Client: Which surface of the target does this antibody Fv cover?

Consultant: It covers a patch of helices and loops on a bacterial methylated-DNA--protein-cysteine methyltransferase, where aromatic side chains lie among polar and charged ones. All structures and effects on binding here are computed, not measured.

Client: The target sequence is: MTPETSAPPLSPMQKIWHIVALIPEGRVASYGKIADYAGLPGRARYVSRALKQAPDSLALPWHRVINSQGKISFAKDTHPFQLQMSLLRSEGVQVNQGRIALSEYEWRPDMATLVLSMPF

The starting Fv is: VH: QVQLVQSGAEVKKPGSSVKVSCKASGGTLTLDNASWVRQAPGQGLEYLGEVLNGGDVTNYNKKFKGRVTITADKSTSTAYMELSSLRSEDTAVYYCARLDFYSLSQRELRAYWGQGTMVTVSS VL: DVVMTQSPLSLPVTLGQPASISCRSSQSLVDPIGDSLLNWFQQRPGQSPRRLIYKASNRASGVPDRFSGSGSGTDFTLKISRVEAEDVGVYYCMQGLRYPGTFGQGTKLEIK

Structure prediction before any mutation:
């Protein structure tokens, strides 16, 4: 038997990294939704901690992660805000005073597809 | 071996303008994001402003509002700073820099500085 | 603008002895994730600045381990455990959280 479909179970943090890596260019997801997709409902704060600890080699698209109100979490007068806004705009996402229209840009993965992409 | 190489020293009269160039070489570093910092003789470092994402965002220190313009050319990996309406107190060494201010990940925030360009404003 | 205040502004030190430089910001430099976005730069005579410390306590690549940074929020310290002749120069703290980035006044380190 070949192990080509087999992978080790992901830790909670690795599940978050996997979910964030799947967010398509030009789409966004909230911290809470990422936690939900990772099987960690109610753990939105854990998502931000997980992103902070991600290996740099993963090159995670952290800029696609916003809060549940459709807003960039950083204050407008900060470098992180300007960086995230610039990156989102370069992907064609309209950012109006830090707000993104979730109706237009929210990533809505097919759950069957998402489950099939997850190593067990 | 990433290097930021700036254009040469300039002597200018009051009321004129100066444009300093800064080119990245020796690696994969680009100047989509570039900062400009100056230092008057015997004085400390003073931030002028920055360009982000190849010119999509520019931020200027309010002290220089209306007089400073910062641009970037992605195709040549070159950033520019132009300061207009020069005064004698603008005499300084002008540095370009690539200063990473933030990363969500644990990667090192890198900083690269040009060699500096002396601009002397005298009548 | 965020005001960065360094102390002392002049620091004569005996070779081989420790040195300590304080930096205080007028506003918290903690980002929403808990990092303090405070940098330390060194400028040797006649040279461009170079970064020593990022995020308050992380040494940049190639910086000797005699340099260390500490602090969070508004109060920060750069320490040199044993000053060497090559450490002569001016040291700047710089905040990178809020636009525009701002520098402290600089601390001139000299060998007595």
């Amino acid at each position: 038997m070949t192990p080509e479909t087999s992978a080790p179970p992901l830790s909670p943090m690795q599940k978050i990294w996997h979910i964030v890596a799947l967010i398509p260019e030009g789409r966004v997801a909230s911290y809470g939704k990422i936690a939900d997709y990772a099987g960690l409902p109610g753990r939105a704060r854990y998502v931000s901690r997980a992103l902070k600890q991600a290996p740099d080699s993963l090159a995670l698209p952290w800029h696609r992660v916003i809060n549940s109100q459709g807003k960039i979490s950083f204050a407008k007068d900060t470098h992180p805000f300007q960086l995230q806004m610039s990156l989102l705009r370069s992907e064609g996402v309209q950012v109006n005073q830090g707000r993104i229209a979730l109706s237009e840009y929210e990533w809505r993965p097919d759950m069957a597809t998402l489950v099939l992409s997850m190593p067990f | 071996q990433v290097q930021l190489v700036q254009s040469g020293a300039e002597v200018k009269k009051p009321g004129s303008s100066v444009k300093v160039s800064c080119k990245a070489s020796g690696g994969t570093l680009t100047l989509d994001n570039a900062s400009w910092v100056r230092q008057a003789p015997g004085q400390g470092l003073e931030y002028l402003g920055e360009v982000l994402n190849g010119g999509d965002v520019t931020n200027y220190n309010k002290k220089f509002k209306g007089r400073v313009t910062i641009t970037a050319d992605k195709s040549t990996s070159t950033a520019y700073m132009e300061l207009s309406s020069l005064r004698s107190e603008d005499t300084a060494v002008y540095y370009c820099a690539r200063l990473d201010f933030y990363s969500l990940s644990q990667r090192e925030l890198r900083a690269y500085w040009g060699q500096g360009t002396m601009v002397t404003v005298s009548s | 603008d965020v005001v960065m205040t360094q102390s002392p502004l002049s620091l004569p030190v005996t070779l081989g002895q420790p040195a300590s430089i304080s930096c205080r910001s007028s506003q918290s430099l903690v980002d929403p994730i808990g990092d303090s976005l405070l940098n330390w730069f060194q400028q040797r005579p006649g040279q461009s600045p170079r970064r020593l410390i990022y995020k308050a306590s992380n040494r940049a690549s190639g910086v000797p381990d005699r340099f260390s940074g500490s602090g969070s929020g508004t109060d920060f310290t750069l320490k040199i455990s044993r000053v060497e002749a090559e450490d002569v120069g001016v040291y700047y703290c710089m905040q990178g959280l809020r636009y525009p980035g701002t520098f402290g006044q600089g601390t001139k380190l000299e060998i007595k």

Numbering is sequential along each chain. Binder residues carry VH or VL, and the rest are the target's. What does tryptophan in place of VH Tyr102 do?

Consultant: The tyrosine rests against Trp62, Phe74 and Pro80. The substitution is computed to be favorable, so this variant becomes the template, the best design so far, on which the next round builds. Tryptophan keeps those contacts and adds Leu83, probably because its larger ring covers more nonpolar surface.

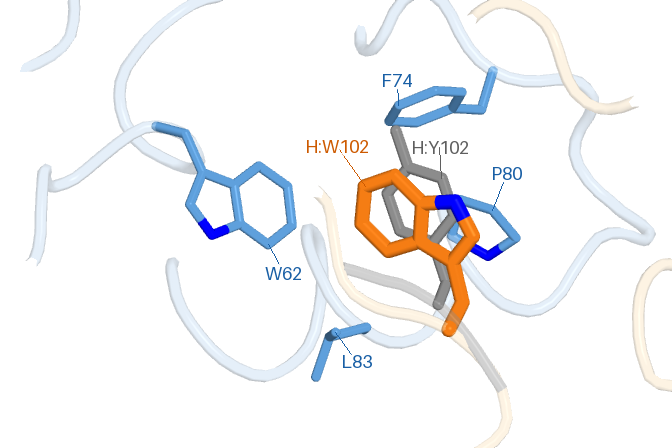
Tryptophan (orange) in place of VH Tyr102 (gray), with the target's Trp62, Phe74, Pro80 and Leu83 in blue. These views use one predicted model apiece and draw its polar contacts as dashes; the description keeps to bonds found in a majority of the models.

Client: What about tyrosine in place of both VH Leu52 and VH Ser105?

Consultant: The leucine touches Gln82, and the serine hydrogen-bonds to Asp56. The pair is expected to hurt, so the template stays. VH Tyr52 adds Ser86, and VH Tyr105 meets Leu51, Lys52 and Trp62. Despite a new backbone bond from VH Arg107 to Asp56, the gains may not repay losing the serine's hydrogen bond and that of VH Asn53 to Ser86.

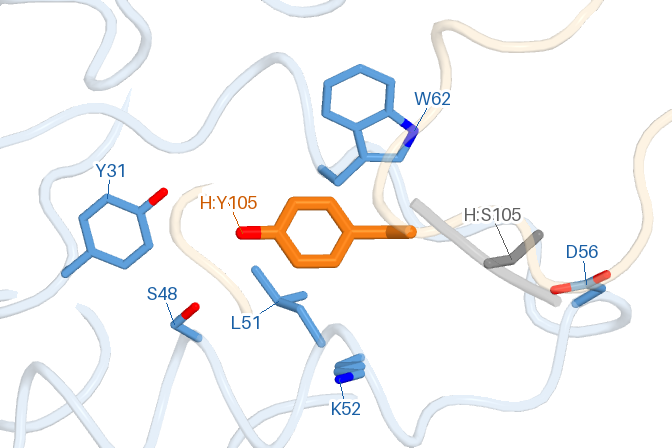
Tyrosine in place of VH Ser105, near Leu51, Lys52, Asp56 and Trp62.

Client: And threonine in place of VH Ser105, with lysine in place of VH Arg107?

Consultant: Both original residues contact Asp56. This round is computed to be neutral and is not carried forward. Threonine gives up the serine's hydrogen bond while lysine makes one to Asp56 through its backbone, perhaps an even trade.

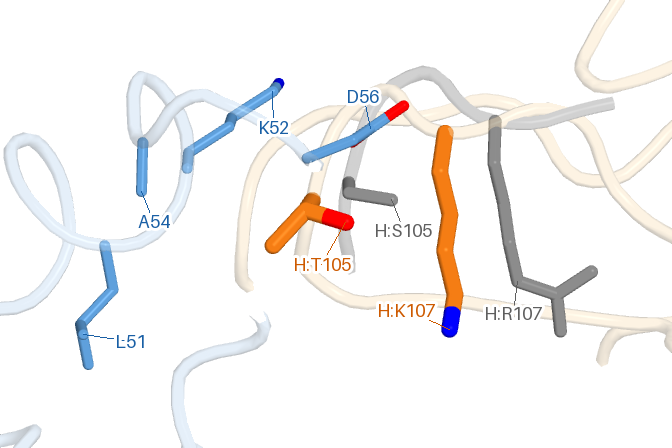
Threonine in place of VH Ser105 and lysine in place of VH Arg107, near Ala54 and Asp56.

Client: How about glutamine in place of VH Leu52 and glycine in place of VH Ser105?

Consultant: Their contacts are with Gln82 and Asp56, respectively. Little change is expected, and the template stands. Both replacements only graze the target, suggesting that neither old side chain is essential.

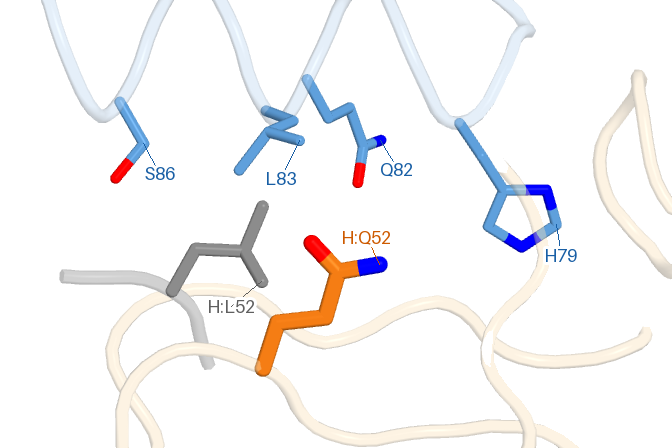
Glutamine in place of VH Leu52, beside His79, Gln82 and Ser86.

Client: What follows from tyrosine in place of VH Asn53 and valine in place of VH Trp102?

Consultant: The asparagine bonds to the backbone of Ser86, and the tryptophan covers the nonpolar patch around Trp62. The combination is computed to be strongly unfavorable and is dropped. No reliable binding arrangement emerges. Valine may be too small for the patch, but either substitution could be responsible.

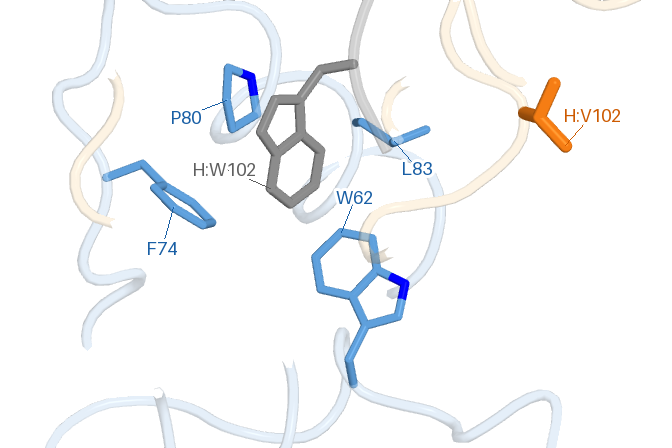
Valine in place of VH Trp102, laid onto the earlier design's pose beside Trp62, Phe74, Pro80 and Leu83.

Client: And threonine in place of VH Val57, with serine in place of VL Arg98?

Consultant: The valine touches Ser86, while the arginine forms a salt bridge with Asp77 and lies against Thr78. The pair is expected neither to help nor to hurt, leaving the template unchanged. Threonine hydrogen-bonds to Ser86, which might offset the lost salt bridge.

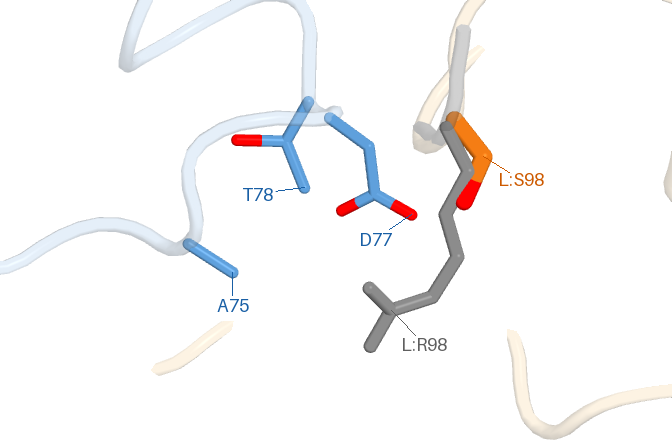
Serine in place of VL Arg98, near Ala75, Asp77 and Thr78.

Client: What of glutamate in place of VH Asn59 and alanine in place of VL Pro32?

Consultant: In this template the asparagine just brushes Gln82, and the proline sits against Phe74. The computed effect is negligible, so neither is kept. The new residues make much the same contacts, which probably explains it.

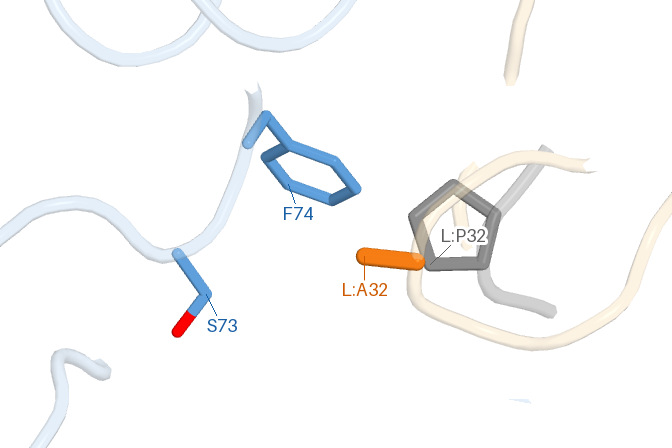
Alanine in place of VL Pro32, beside Ser73 and Phe74.

Client: How does leucine in place of VH Phe101 fare with threonine in place of VH Ser105?

Consultant: The phenylalanine leans on His79, and the serine bonds to Asp56. Together the substitutions are expected to help, and both enter the template. Leucine still meets His79, while threonine loses the hydrogen bond and skims Leu51, Lys52 and Ala54. These contacts do not explain the gain.

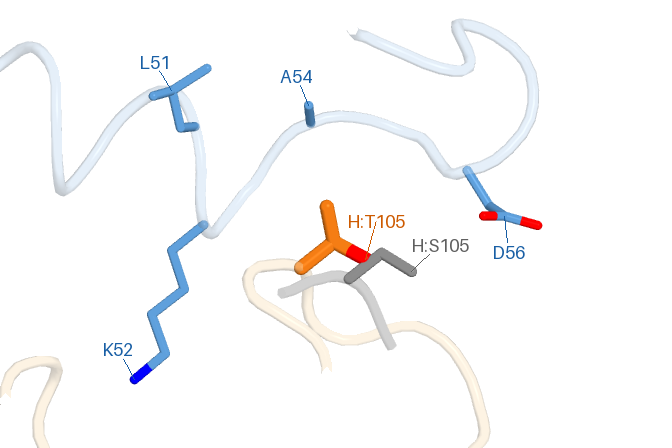
Threonine in place of VH Ser105, with Leu51, Lys52, Ala54 and Asp56.

Client: What about glycine in place of VH Asp56 and arginine in place of VH Leu101?

Consultant: The aspartate lightly touches Ser86 and Ser90, and the leucine contacts His79. The round is computed to make no real difference, and the template holds. Arginine also lies against His79, possibly using the nonpolar part of its chain, although VH Glu50 loses its hydrogen bond to that histidine.

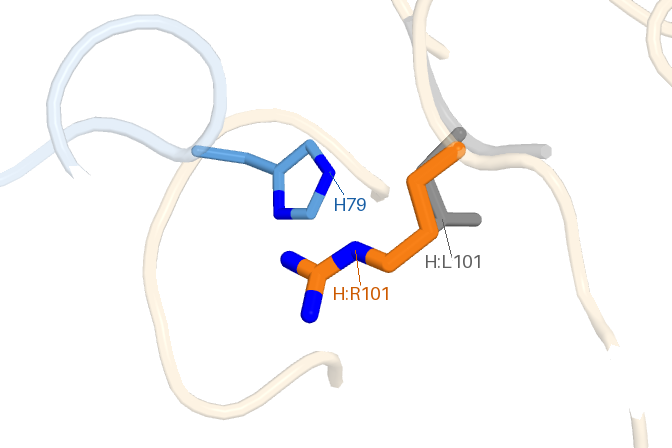
Arginine in place of VH Leu101, next to His79.

Client: And proline in place of VL Arg98, with aspartate in place of VL Tyr99?

Consultant: Both hold Asp77, the arginine by a salt bridge and the tyrosine by a hydrogen bond between backbones. This is computed to be unfavorable and is set aside. The backbone bond survives, but the salt bridge goes and the new aspartate lies against Asp77 and Thr78. Exchanging attraction for repulsion is a plausible cause.

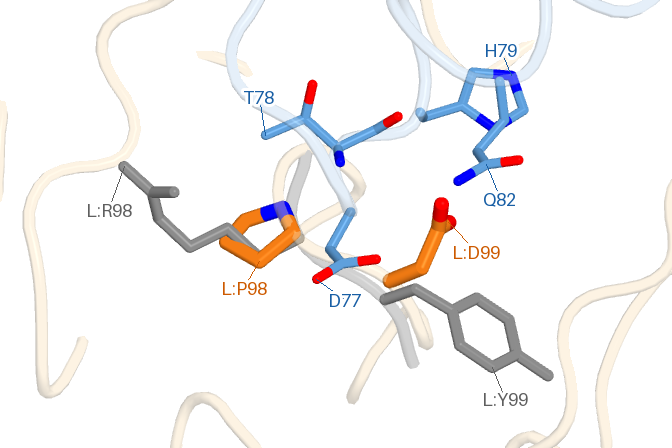
Proline in place of VL Arg98 and aspartate in place of VL Tyr99, near Asp77, Thr78 and His79.

Client: What happens with phenylalanine in place of VH Val57 and tyrosine in place of VH Thr105?

Consultant: The valine rests on Ser86, and the threonine skims Leu51, Lys52 and Ala54. The pair is expected to hurt badly, so the template stays. Phenylalanine reaches Met85, Ser86 and Arg89, and tyrosine meets Leu51, Lys52 and Trp62. However, VH Trp102 loses Trp62 and Phe74, and VH Leu101 loses His79. The added bulk seems to displace the central loop.

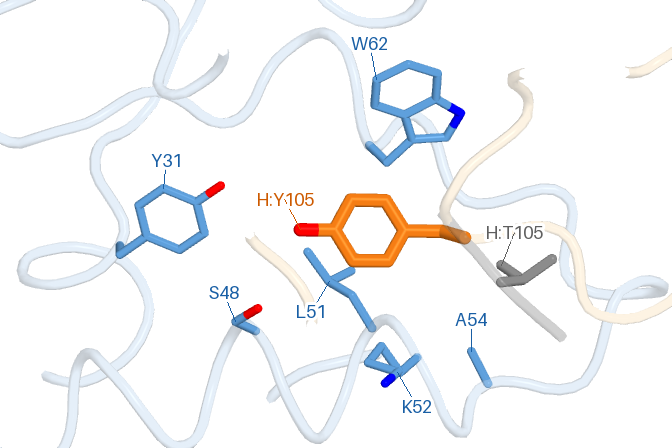
Tyrosine in place of VH Thr105, near Leu51, Lys52, Ala54 and Trp62.

Client: How about tyrosine in place of VH Trp102 and leucine in place of VL Arg98?

Consultant: The tryptophan covers Trp62, Phe74, Pro80 and Leu83, and the arginine pairs with Asp77. No appreciable change is expected, and neither is adopted. Tyrosine covers the same residues here, while leucine makes only faint contact, so the salt bridge appears dispensable.

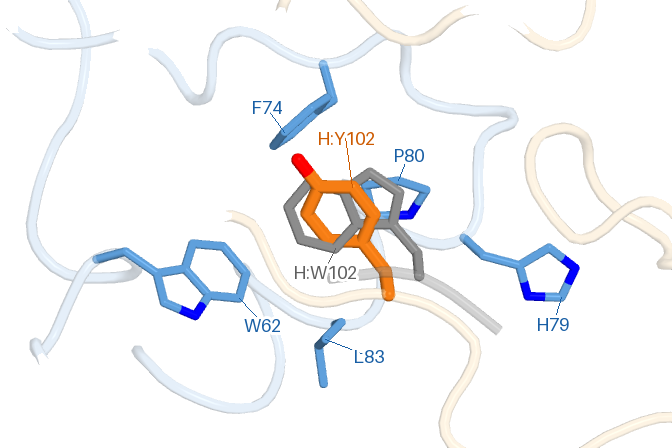
Tyrosine in place of VH Trp102, among Trp62, Phe74, Pro80 and Leu83.

Client: And asparagine in place of VH Trp102, with aspartate in place of VL Pro32?

Consultant: Both existing residues touch Phe74 in the nonpolar patch. The variant is computed to be highly unfavorable and is discarded. Its placement on the target is uncertain. Small polar groups probably suit this surface poorly, though their separate effects are unknown.

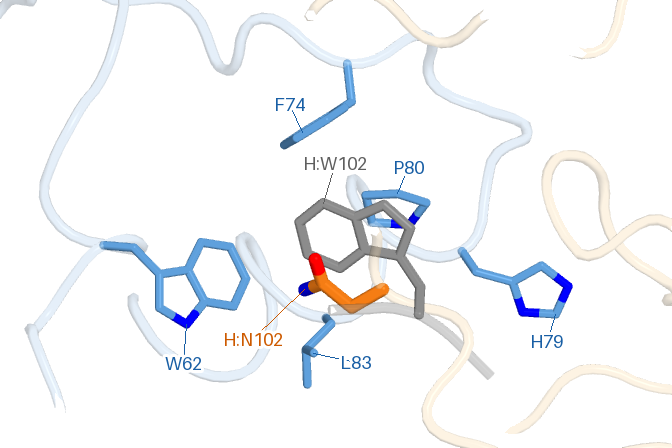
Asparagine in place of VH Trp102, with Trp62, Phe74, Pro80 and Leu83.

Client: What of histidine in place of VH Asn59 and arginine in place of VH Trp102?

Consultant: The asparagine now rests against Gln82, and the tryptophan spans its usual patch. These substitutions are expected to hurt severely, and the template is retained. Again no dependable complex is predicted. Each pair that removes the aromatic ring at VH 102 behaves this way, which suggests that the ring anchors the interface.

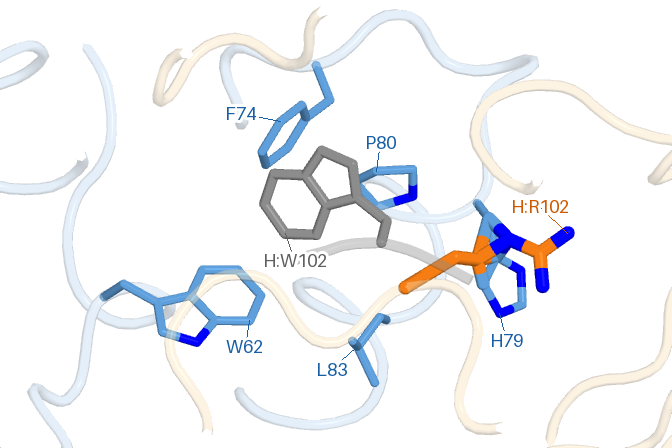
Arginine in place of VH Trp102, near Trp62, Phe74, His79 and Pro80.

Client: What about tyrosine in place of VH Trp102 with leucine in place of VL Gly101?

Consultant: The tryptophan lies on the same patch, while the glycine has no consistent target contact. This round is computed to be strongly favorable and becomes the template. Tyrosine preserves the ring's contacts, and leucine only brushes His79. Elsewhere, VH Asp56 gains a salt bridge with Arg89, VH Ser103 bonds to Trp62, and VH Leu52 reaches Ser86 as VH Asn53 loses its bond there. The pair may settle the loops differently, but leucine is never tested alone.

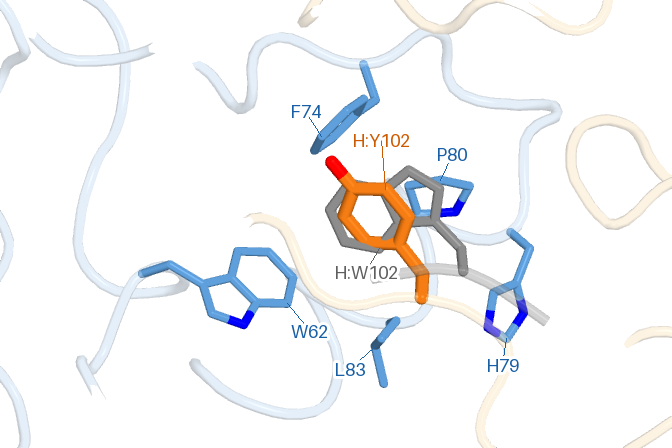
Tyrosine in place of VH Trp102, beside Trp62, Phe74, His79, Pro80 and Leu83.

Client: And threonine in place of VH Leu101?

Consultant: That leucine sits against His79. This single substitution is expected to hurt greatly, so leucine stays. Threonine keeps the contact and even adds a hydrogen bond to His79. Since phenylalanine, leucine and arginine are all accommodated here, side-chain size probably matters more than that bond.

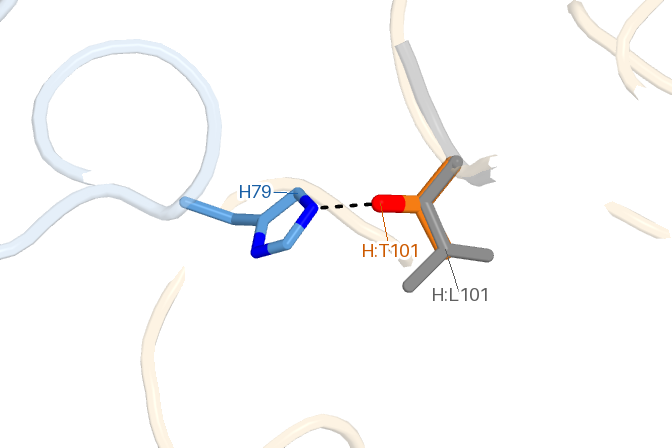
Threonine in place of VH Leu101, next to His79.

Client: How does isoleucine in place of VH Val57 fare with phenylalanine in place of VL Ile33?

Consultant: The valine touches Gln82 and Ser86. VL Ile33 contacts Lys52 and Phe74, and its backbone bonds to Lys52. The pair is computed to be favorable, and both are kept. VH Ile57 adds Met85, while VL Phe33 retains the backbone bond and spreads over Tyr31, Ser48, Ser73 and Phe74. Broader coverage with the center intact is the likely benefit.

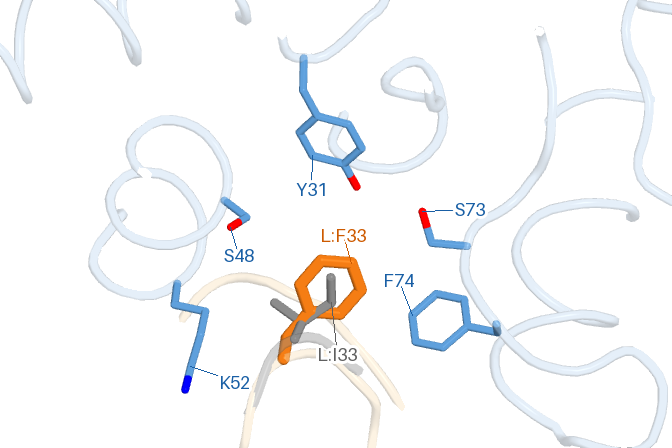
Phenylalanine in place of VL Ile33, among Tyr31, Ser48, Lys52, Ser73 and Phe74.

Client: Which design comes out best overall?

Consultant: That latest template, which is predicted to bind far better than the start. It differs by VH Ile57, VH Leu101, VH Thr105, VL Phe33 and VL Leu101.

Its sequence is: VH: QVQLVQSGAEVKKPGSSVKVSCKASGGTLTLDNASWVRQAPGQGLEYLGEVLNGGDITNYNKKFKGRVTITADKSTSTAYMELSSLRSEDTAVYYCARLDLYSLTQRELRAYWGQGTMVTVSS VL: DVVMTQSPLSLPVTLGQPASISCRSSQSLVDPFGDSLLNWFQQRPGQSPRRLIYKASNRASGVPDRFSGSGSGTDFTLKISRVEAEDVGVYYCMQGLRYPLTFGQGTKLEIK

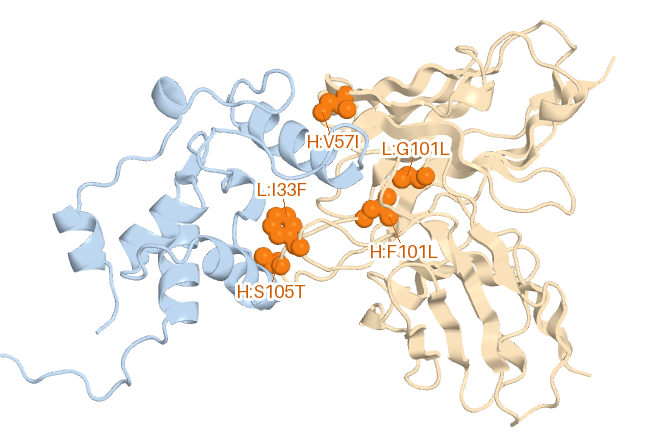
The whole final complex, with the target pale blue, the binder pale orange and side chains that differ from the start as orange spheres.

Client: So what does this target want from a binder?

Consultant: The predictions favor an aromatic ring, tyrosine or tryptophan, at VH 102 over Trp62, Phe74, Pro80 and Leu83, and a sizable side chain such as leucine at VH 101 against His79. Around that center, the best model retains backbone hydrogen bonds from VL Leu97 to His79 and VL Tyr99 to Asp77, plus the salt bridge from VL Asp35 to Lys52.

They also favor VL Leu101 paired with VH Tyr102, and the wider nonpolar coverage of VH Ile57 paired with VL Phe33. VL 98 appears more forgiving.

They disfavor variants that lose the ring at VH 102, shorten VH 101 to threonine, put tyrosine at VH 105 alongside another bulky substitution, or combine VL Pro98 with VL Asp99 beside Asp77. Extra contacts seem worthwhile only while the central packing survives.